Mutations in a minibinder against an AMMECR1 domain-containing protein

The target is an AMMECR1 domain-containing protein from unclassified Candidatus Gracilibacteria: MHEVVRKTLQIYLRERRVLGHSDFPQDDLSYLNEKNAVFVTLYFGGKVIASQGRINCKKENTLYECVDLALACLTDPRFAENLKNPDLLDQINIRVDTFAPSSRRILRNISELNVRDEGIIFLSQNLGKLSVILPNMIKENPTSEAYFELAKQKAGISAELTNADYVIYALKTTVSSDF

The starting binder is: MSEEEEEKELRKLVKKILKVLDELGITPEEFLKDEKLIKFFLNQVFRVLGKRKSKKAQKRLRKKLIKLIKEAANQ

Predicted complex (target, then binder):
Amino acid sequence: MHEVVRKTLQIYLRERRVLGHSDFPQDDLSYLNEKNAVFVTLYFGGKVIASQGRINCKKENTLYECVDLALACLTDPRFAENLKNPDLLDQINIRVDTFAPSSRRILRNISELNVRDEGIIFLSQNLGKLSVILPNMIKENPTSEAYFELAKQKAGISAELTNADYVIYALKTTVSSDF
Amino acid sequence: MSEEEEEKELRKLVKKILKVLDELGITPEEFLKDEKLIKFFLNQVFRVLGKRKSKKAQKRLRKKLIKLIKEAANQ
């Protein structure tokens, strides 16, 4: 899956062409028969320079969802700040998370999170404030509380919340990466 | 707020709720079985409508919310 992202970015930056299913090898065509959620994370120099994803697949299939989200990464301000020269694309690292509906489970409280292999979907007190922290994104002292506070921070929430002010889900992902 | 104005605002909020459910990949049918999500969105409805959360108001708006979500599920 991370190869789909790399090829999509390379061809778009060179030719301004959006790839279709005929542009990918036979091994990638199984994604045409799936409709999974996709998150794309790009790294340069060990830091995140783009993160784009949807919890629910909006394109016809997982392959086209991945293509669309790869292109969406070009709109991240951190991408332009770090890749002034498209020739530097060779130096990025790519992570793609995919997840099926069955990987999501509602939590009564954050302590139910298995920090070893789960991420969090956080739906906050204002309609439309939603954030996602993918599995294994906190490397030092990964606690369920650290995931909760990071999800609040990404949603732009600094206030204390009562249990009625949010909903949290745990999720597992399948990871494809070049590192 | 008049009852008619309240109904208009509630329908706007239901549209926003349905958009969030769609972003999460949750069907209206699944939502109606999820007490925590119902309570969460009901709490947001009270906040937006500026109403006190009396037990009568909670029961009435909960019934209206569920009715409107069911209507959307049948369309």

All structures and binding outcomes here come from prediction, not measurement.

The predicted binding call for L24Q with D34N is a loss against the starting binder, which stays as the parent sequence. Leu24, in the binder's first helix, rests against target Leu130. Gln24 instead meets target Ile55 and hydrogen bonds through its backbone to Arg104. Binder loop residue 34 only grazes the target in either form. A polar amide may suit the hydrophobic surface around position 24 poorly, though the two mutations cannot be separated.

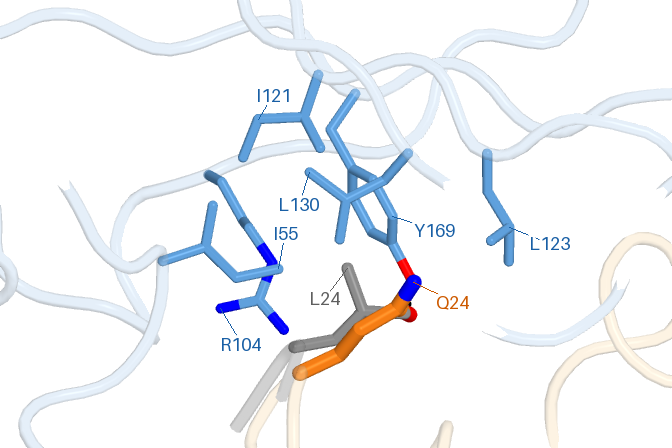
L24Q, with the old side chain in gray, the new one in orange and target residues including Ile55, Arg104 and Leu130 in blue. These views use one predicted model apiece and draw its polar contacts as dashes; the text counts only contacts that most of the models share.

The K36I, V45I mutant is built from the parent sequence and is predicted to be the stronger binder. Both positions are in the third helix. Lys36 lies against target Ile106 and Val167 and hydrogen bonds to Asn163, while Ile36 keeps only Ile106. Residue 45 has no lasting target contact before or after. A compact hydrophobic side chain may suit Ile106 better, but the contacts do not clearly explain the gain. Both mutations enter the parent sequence.

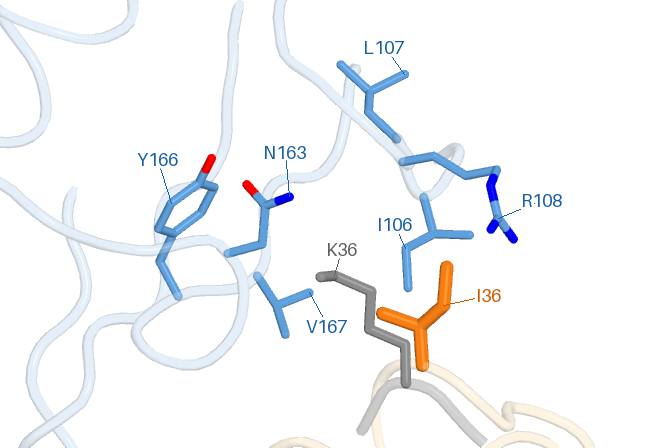
K36I beside target Ile106, Asn163 and Val167.

By the model's reckoning, the E23D, F40W mutant is a weaker binder than the parent sequence. Phe40, in the third helix, sits across target strand residues Leu123, Ser124, Tyr166 and Val167, along with Gln125 and Asp165. Trp40 keeps these and adds Leu127 and hydrogen bonds to the target backbone. In the first helix, Asp23 trades contacts with target Asn56 and Leu130 for a salt bridge to Lys58. Either that trade or the bulk of the indole could outweigh the added contacts.

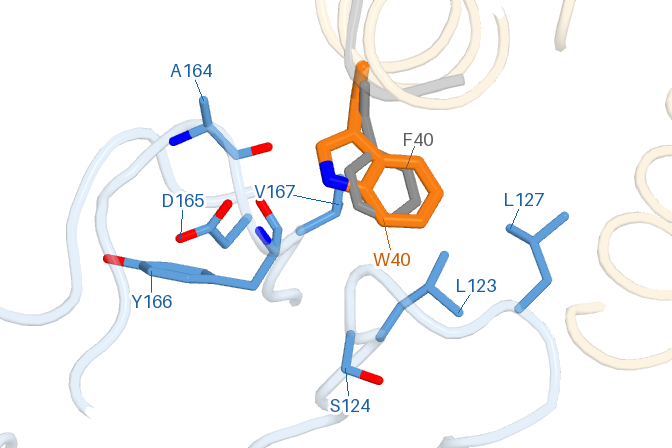
F40W among target Leu123, Ala164, Tyr166 and Val167.

Swapping in E23Y and L37R is expected to leave a far weaker binder. The model cannot place this mutant reliably, so only the old contacts offer clues. Binder Glu23 touches target Asn56 and Leu130, and Leu37, in the third helix, leans on target Val167. Arginine would bring a charge to that nonpolar contact, a plausible cost, although the large ring of Tyr23 may also interfere.

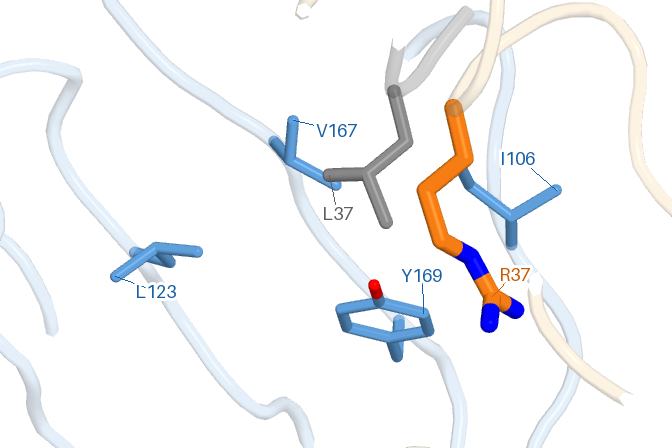
L37R near target Ile106, Leu123, Val167 and Tyr169.

Assessed for binding, the L24Y, F40T mutant is predicted to hold the target far less strongly than the parent sequence does. Tyr24 stays on target Leu130 and adds hydrogen bonds to the target backbone. Thr40 reaches only target Leu123 and Gln125, giving up Ser124 and the stretch from Asp165 to Val167. The binder shifts, and its Val20, Asp22 and Ile26 lose contacts while others form. Threonine is probably too small to seat the helix as phenylalanine does, but Tyr24 could also drive the shift.

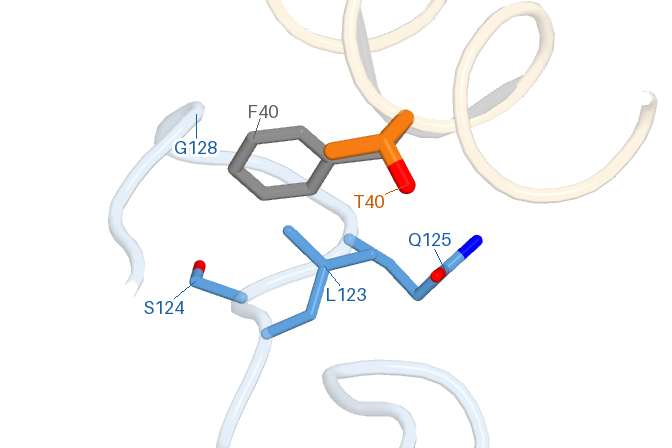
F40T, with the old binder laid onto the new pose, near target Leu123, Ser124 and Gln125.

Following V20E and F40L, predicted binding is greatly reduced, and no dependable bound arrangement emerges. In the parent sequence, Val20 of the first helix and Phe40 both press against target Leu123. Glutamate would put a charge next to that leucine, while Leu40 offers less surface than an aromatic ring. Either could undo the hydrophobic center of the interface.

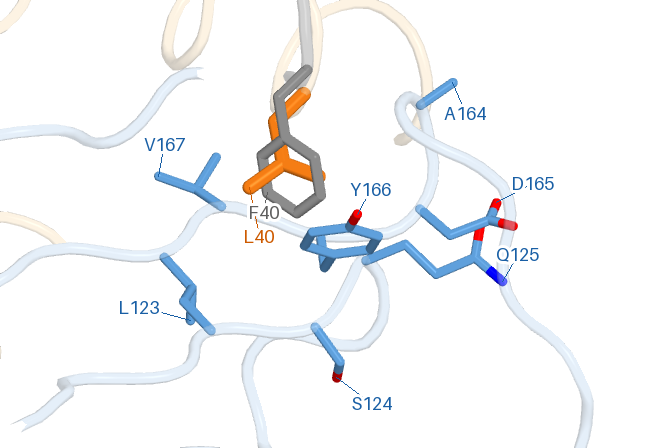
F40L with target Leu123, Ser124, Tyr166 and Val167.

The computed binding call for L24M with G25L is a large loss. The mutant's position on the target is uncertain. Before the change, binder Leu24 contacts target Leu130, and Gly25, in the loop after the first helix, brushes target Asn56 and Arg104. Glycine allows tight turns and close approaches that leucine does not, so G25L is a reasonable suspect, though this pair alone cannot show it.

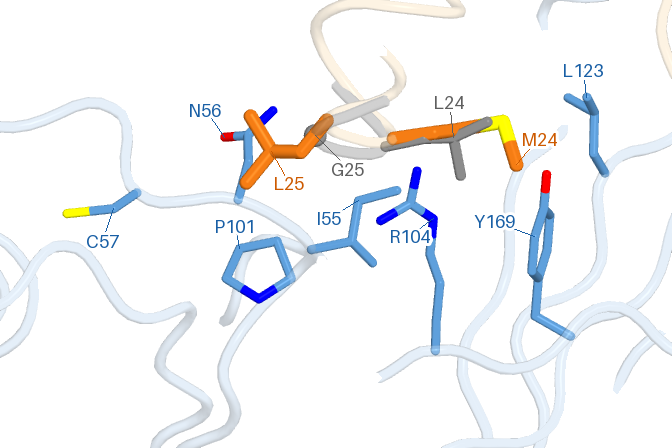
L24M and G25L near target Ile55, Asn56, Arg104 and Tyr169.

Built from the parent sequence, the L13Y, N43S mutant is predicted to be neither stronger nor weaker. In the first helix, Tyr13 settles against target Leu127, which Leu13 hardly reaches. In the third, Ser43 turns a glancing contact with target Ala164 into a hydrogen bond to its backbone. Leu127 also gains binder Val20 and Phe40 as partners and loses Gln44. These changes bring no clear net benefit, and neither mutation is kept.

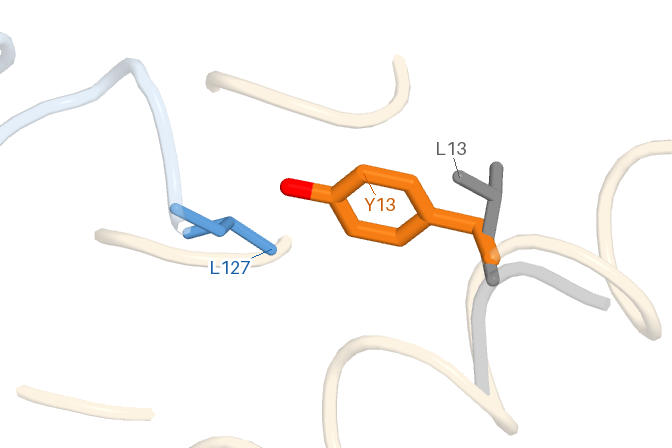
L13Y next to target Leu127.

The model rates the L24I, E30Y mutant a weaker binder than the parent sequence. Like Gln24 earlier, Ile24 leaves target Leu130 for Ile55 and bonds through its backbone to Arg104, so side-chain shape may matter here as well as polarity. In the second helix, Tyr30 gives up the salt bridge from Glu30 to target Arg104 and finds no stable replacement. Binder Ile26 also comes off Arg104. Either mutation could account for the loss.

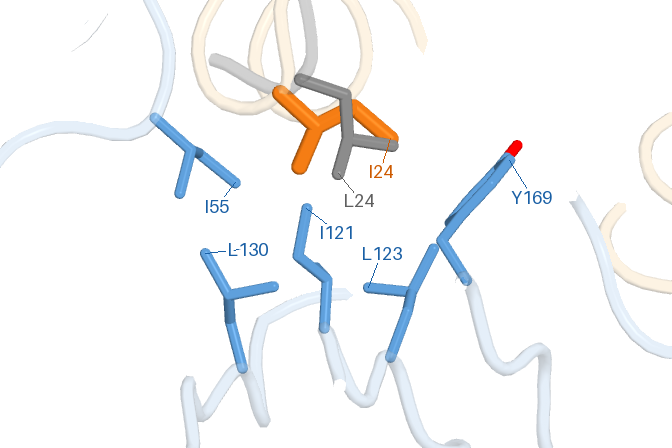
L24I among target Ile55, Leu123, Leu130 and Tyr169.

Swapping in D22S and E23R is expected to leave an about equally good binder. Ser22, in the first helix, loses the salt bridge from Asp22 to target Lys58 but keeps its backbone hydrogen bond to Asn56. Arg23 loses its own backbone bond to Asn56 yet still lies on target Leu130. Negative charge thus seems dispensable at these positions. The parent sequence is unchanged.

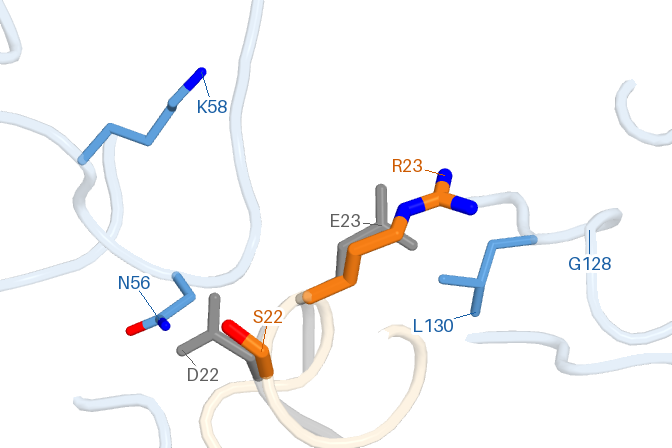
E23R and D22S near target Asn56, Lys58 and Leu130.

When its binding is computed, the L13V, E23S mutant holds the target about as strongly as the parent sequence. Val13 loses the faint contact with target Leu127, which binder Val20 now meets. Ser23 only skims target Ile55, Asn56 and Leu130, where Glu23 has a backbone hydrogen bond and firmer packing. Neither original side chain appears to contribute much, and the mutations are not carried forward.

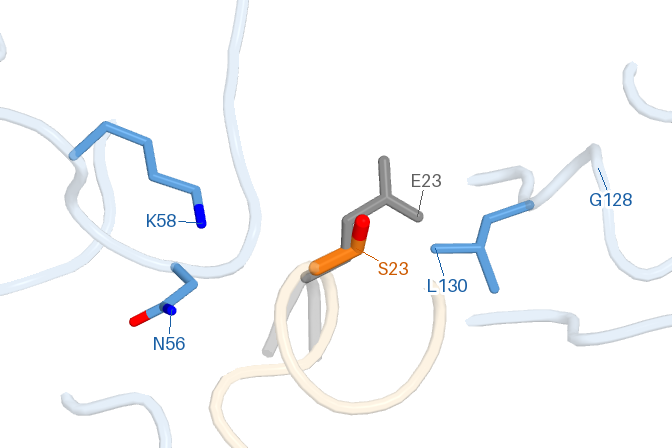
E23S beside target Asn56, Lys58 and Leu130.

Following L24M and N43H, predicted binding is enhanced. Met24 retains target Leu130 and also reaches Ile55 and Tyr169, suggesting that a flexible, unbranched side chain can span a patch that leucine and isoleucine only partly cover. His43 rests on target Ala164, which Asn43 merely grazes, and the backbone of binder Asp22 gains a hydrogen bond to target Lys58. Both mutations join the parent sequence. The result also points to G25L as the likelier problem in the earlier Met24 mutant.

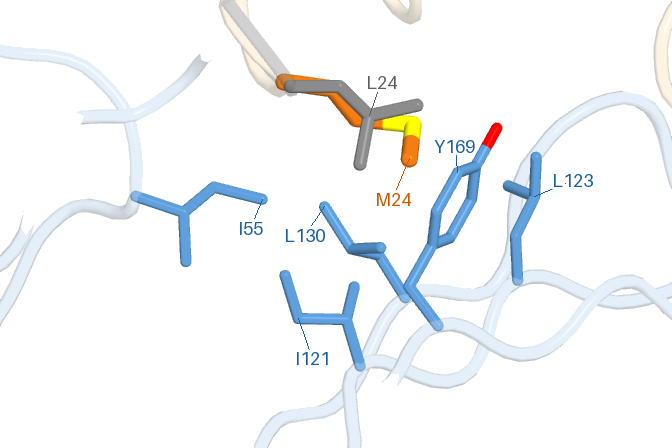
L24M among target Ile55, Leu130 and Tyr169.

For D22E with F40P, the predicted binding call is a large loss, and the model finds no convincing complex. Glu22 keeps the charge that Asp22 presents to target Lys58, so it looks like the milder change. Pro40 removes the ring that covers target Leu123, Tyr166 and Val167. Lacking a backbone amide hydrogen, it probably also distorts the third helix.

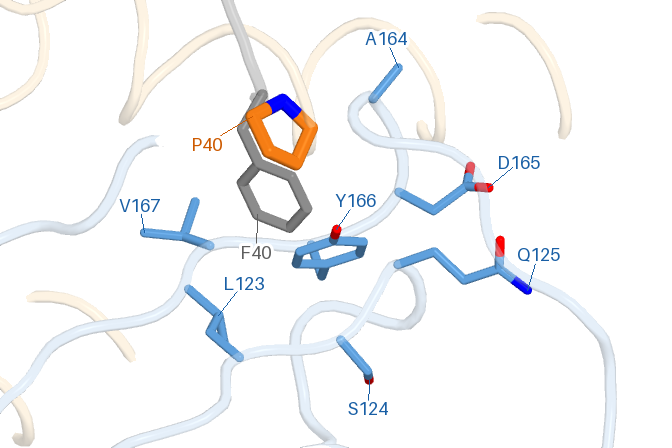
F40P near target Leu123, Asp165, Tyr166 and Val167.

The F40R, Q44N mutant, made from the parent sequence, is modelled as much the weaker binder. Arg40 hydrogen bonds to the backbone of target Asn163 and Tyr166 and touches Ala164 and Val167, but abandons Leu123 and Ser124. One helical turn along, the shorter Asn44 keeps target Leu127 and loses the bond from Gln44 to the backbone of target Asn126. The new polar contacts seem a poor exchange for aromatic packing, though Q44N may share the cost.

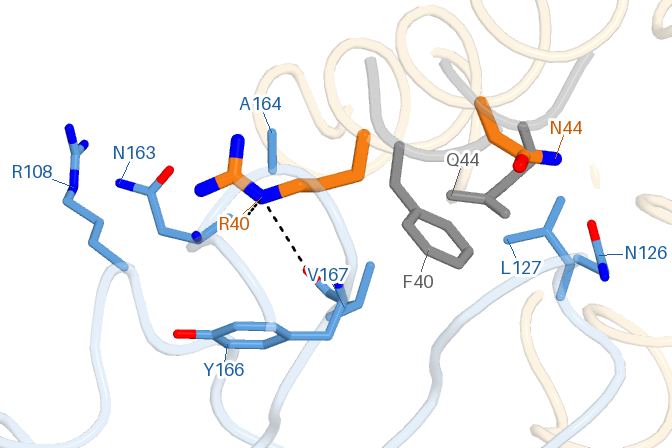
F40R and Q44N with target Asn126, Leu127, Asn163 and Tyr166.

By the model's estimate, the M24F, I26T mutant binds far more weakly than the parent sequence. Phe24 keeps methionine's partners and adds target Ile121 and Leu123. In the adjoining loop, Thr26 hydrogen bonds to target Arg104 where Ile26 packs against it. Meanwhile binder Leu13 and Lys16 leave target Leu127, and Asp22 loses its backbone bond to target Lys58. The rigid ring may nudge the first helix out of place, or the packing of Ile26 may be missed.

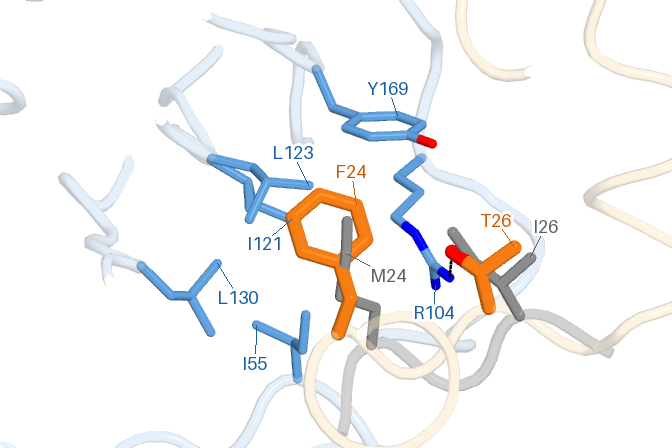
M24F and I26T near target Ile55, Arg104, Ile121 and Leu123.

Introducing H43N and R47K is predicted to leave the binder about as good as before. Asn43 hydrogen bonds to the backbone of target Ala164 in place of histidine's packing, and Lys47, also in the third helix, preserves the salt bridge from Arg47 to target Asp165. Unless the two effects cancel, His43 is dispensable, which suggests that Met24 supplies most of their earlier joint gain. The parent sequence keeps His43 and Arg47.

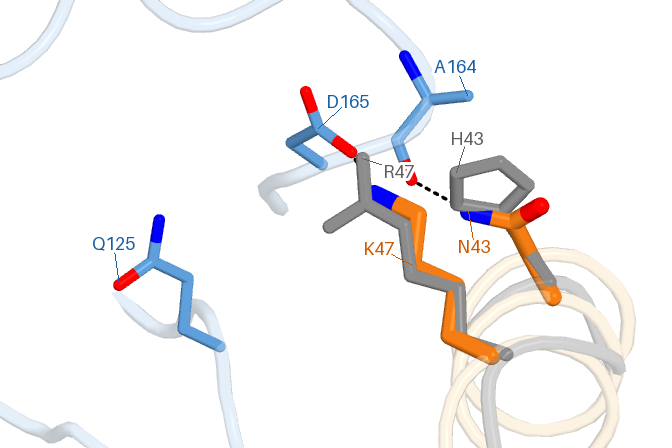
H43N and R47K beside target Gln125, Ala164 and Asp165.

Assessed against the target, the P28L, V48R mutant is predicted to bind more strongly than the parent sequence. Val48, in the third helix, makes no lasting contact, whereas the longer Arg48 donates a hydrogen bond to the backbone of target Gln125. Binder Phe41 gains target Leu123, and target Leu127 exchanges binder Leu13, Lys16 and Gln44 for Val20 and Phe40. Residue 28, in the second helix, has no steady partner on the target in either form, but could act through the binder's fold. Both mutations are carried forward.

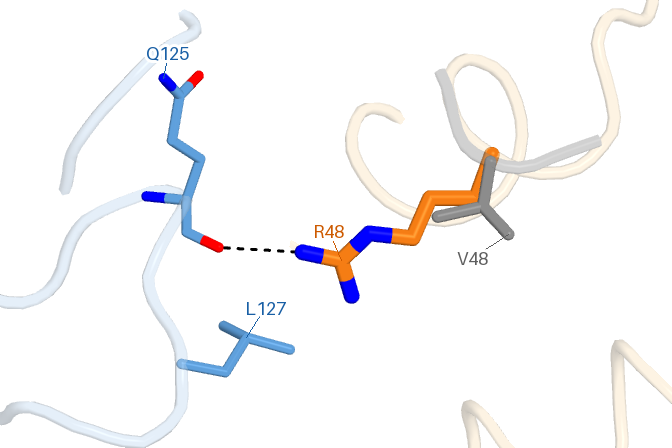
V48R next to target Gln125 and Leu127.

Following F40Q and R47D, computed binding is sharply reduced, with no trustworthy placement of the binder. Gln40 substitutes a polar amide for the ring that lies on the target's strands. Asp47 removes an arginine that now packs against and hydrogen bonds to target Gln125, and its charge may be repelled by target Asp165. Both are plausible costs, and neither mutation is kept.

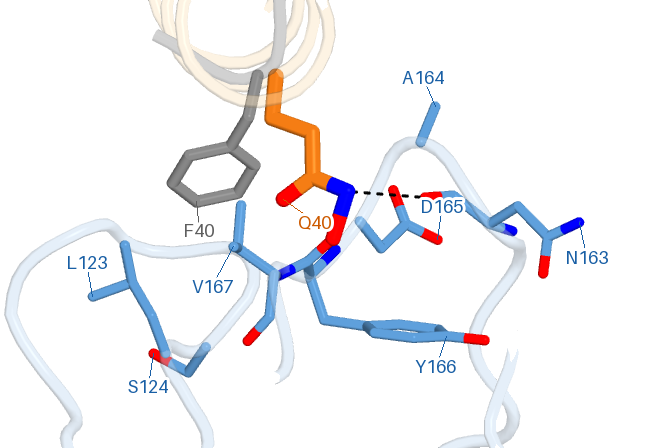
F40Q among target Leu123, Asp165, Tyr166 and Val167.

The best design overall carries L24M, P28L, K36I, N43H, V45I and V48R, and is predicted to bind far better than the starting binder, with a confidently modelled interface: MSEEEEEKELRKLVKKILKVLDEMGITLEEFLKDEILIKFFLHQIFRRLGKRKSKKAQKRLRKKLIKLIKEAANQ

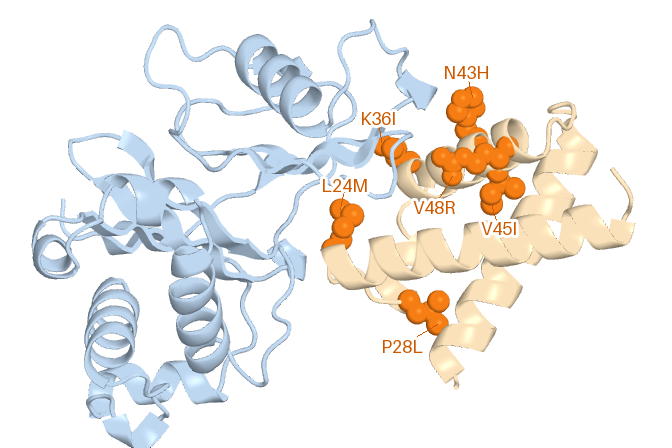
The whole final complex, with the target in pale blue, the binder in pale orange and the side chains that differ from the start as orange spheres.

The predictions favor a binder built around Phe40, which covers target Leu123, Ser124, Leu127 and Asp165 through Val167. Every mutant that replaces it does worse, with the tryptophan mutant suffering least, although each carries a second mutation. Hydrophobic binder residues surround it: Val20 and Phe41 on target Leu123, and Ile36 on target Ile106 and Val167. At position 24, the favored side chain is methionine, which spans target Ile55, Leu130 and Tyr169.

Around this center, the favored design keeps Gly25 in its loop, holds target Arg104 with Ile26 and Glu30, and reaches target Gln125 with Arg47 and Arg48. Lysine also appears to serve at 47, and binder positions 13, 22, 23 and 43 tolerate some variety. The predictions argue against charges at binder positions 20 and 37, bulk at 25, an acid at 47, and polar, beta-branched or aromatic side chains at 24, all inferred from paired mutations. They do not reward extra contacts as such, since the Trp40 and Phe24 side chains both touch more of the target in mutants predicted to bind less well.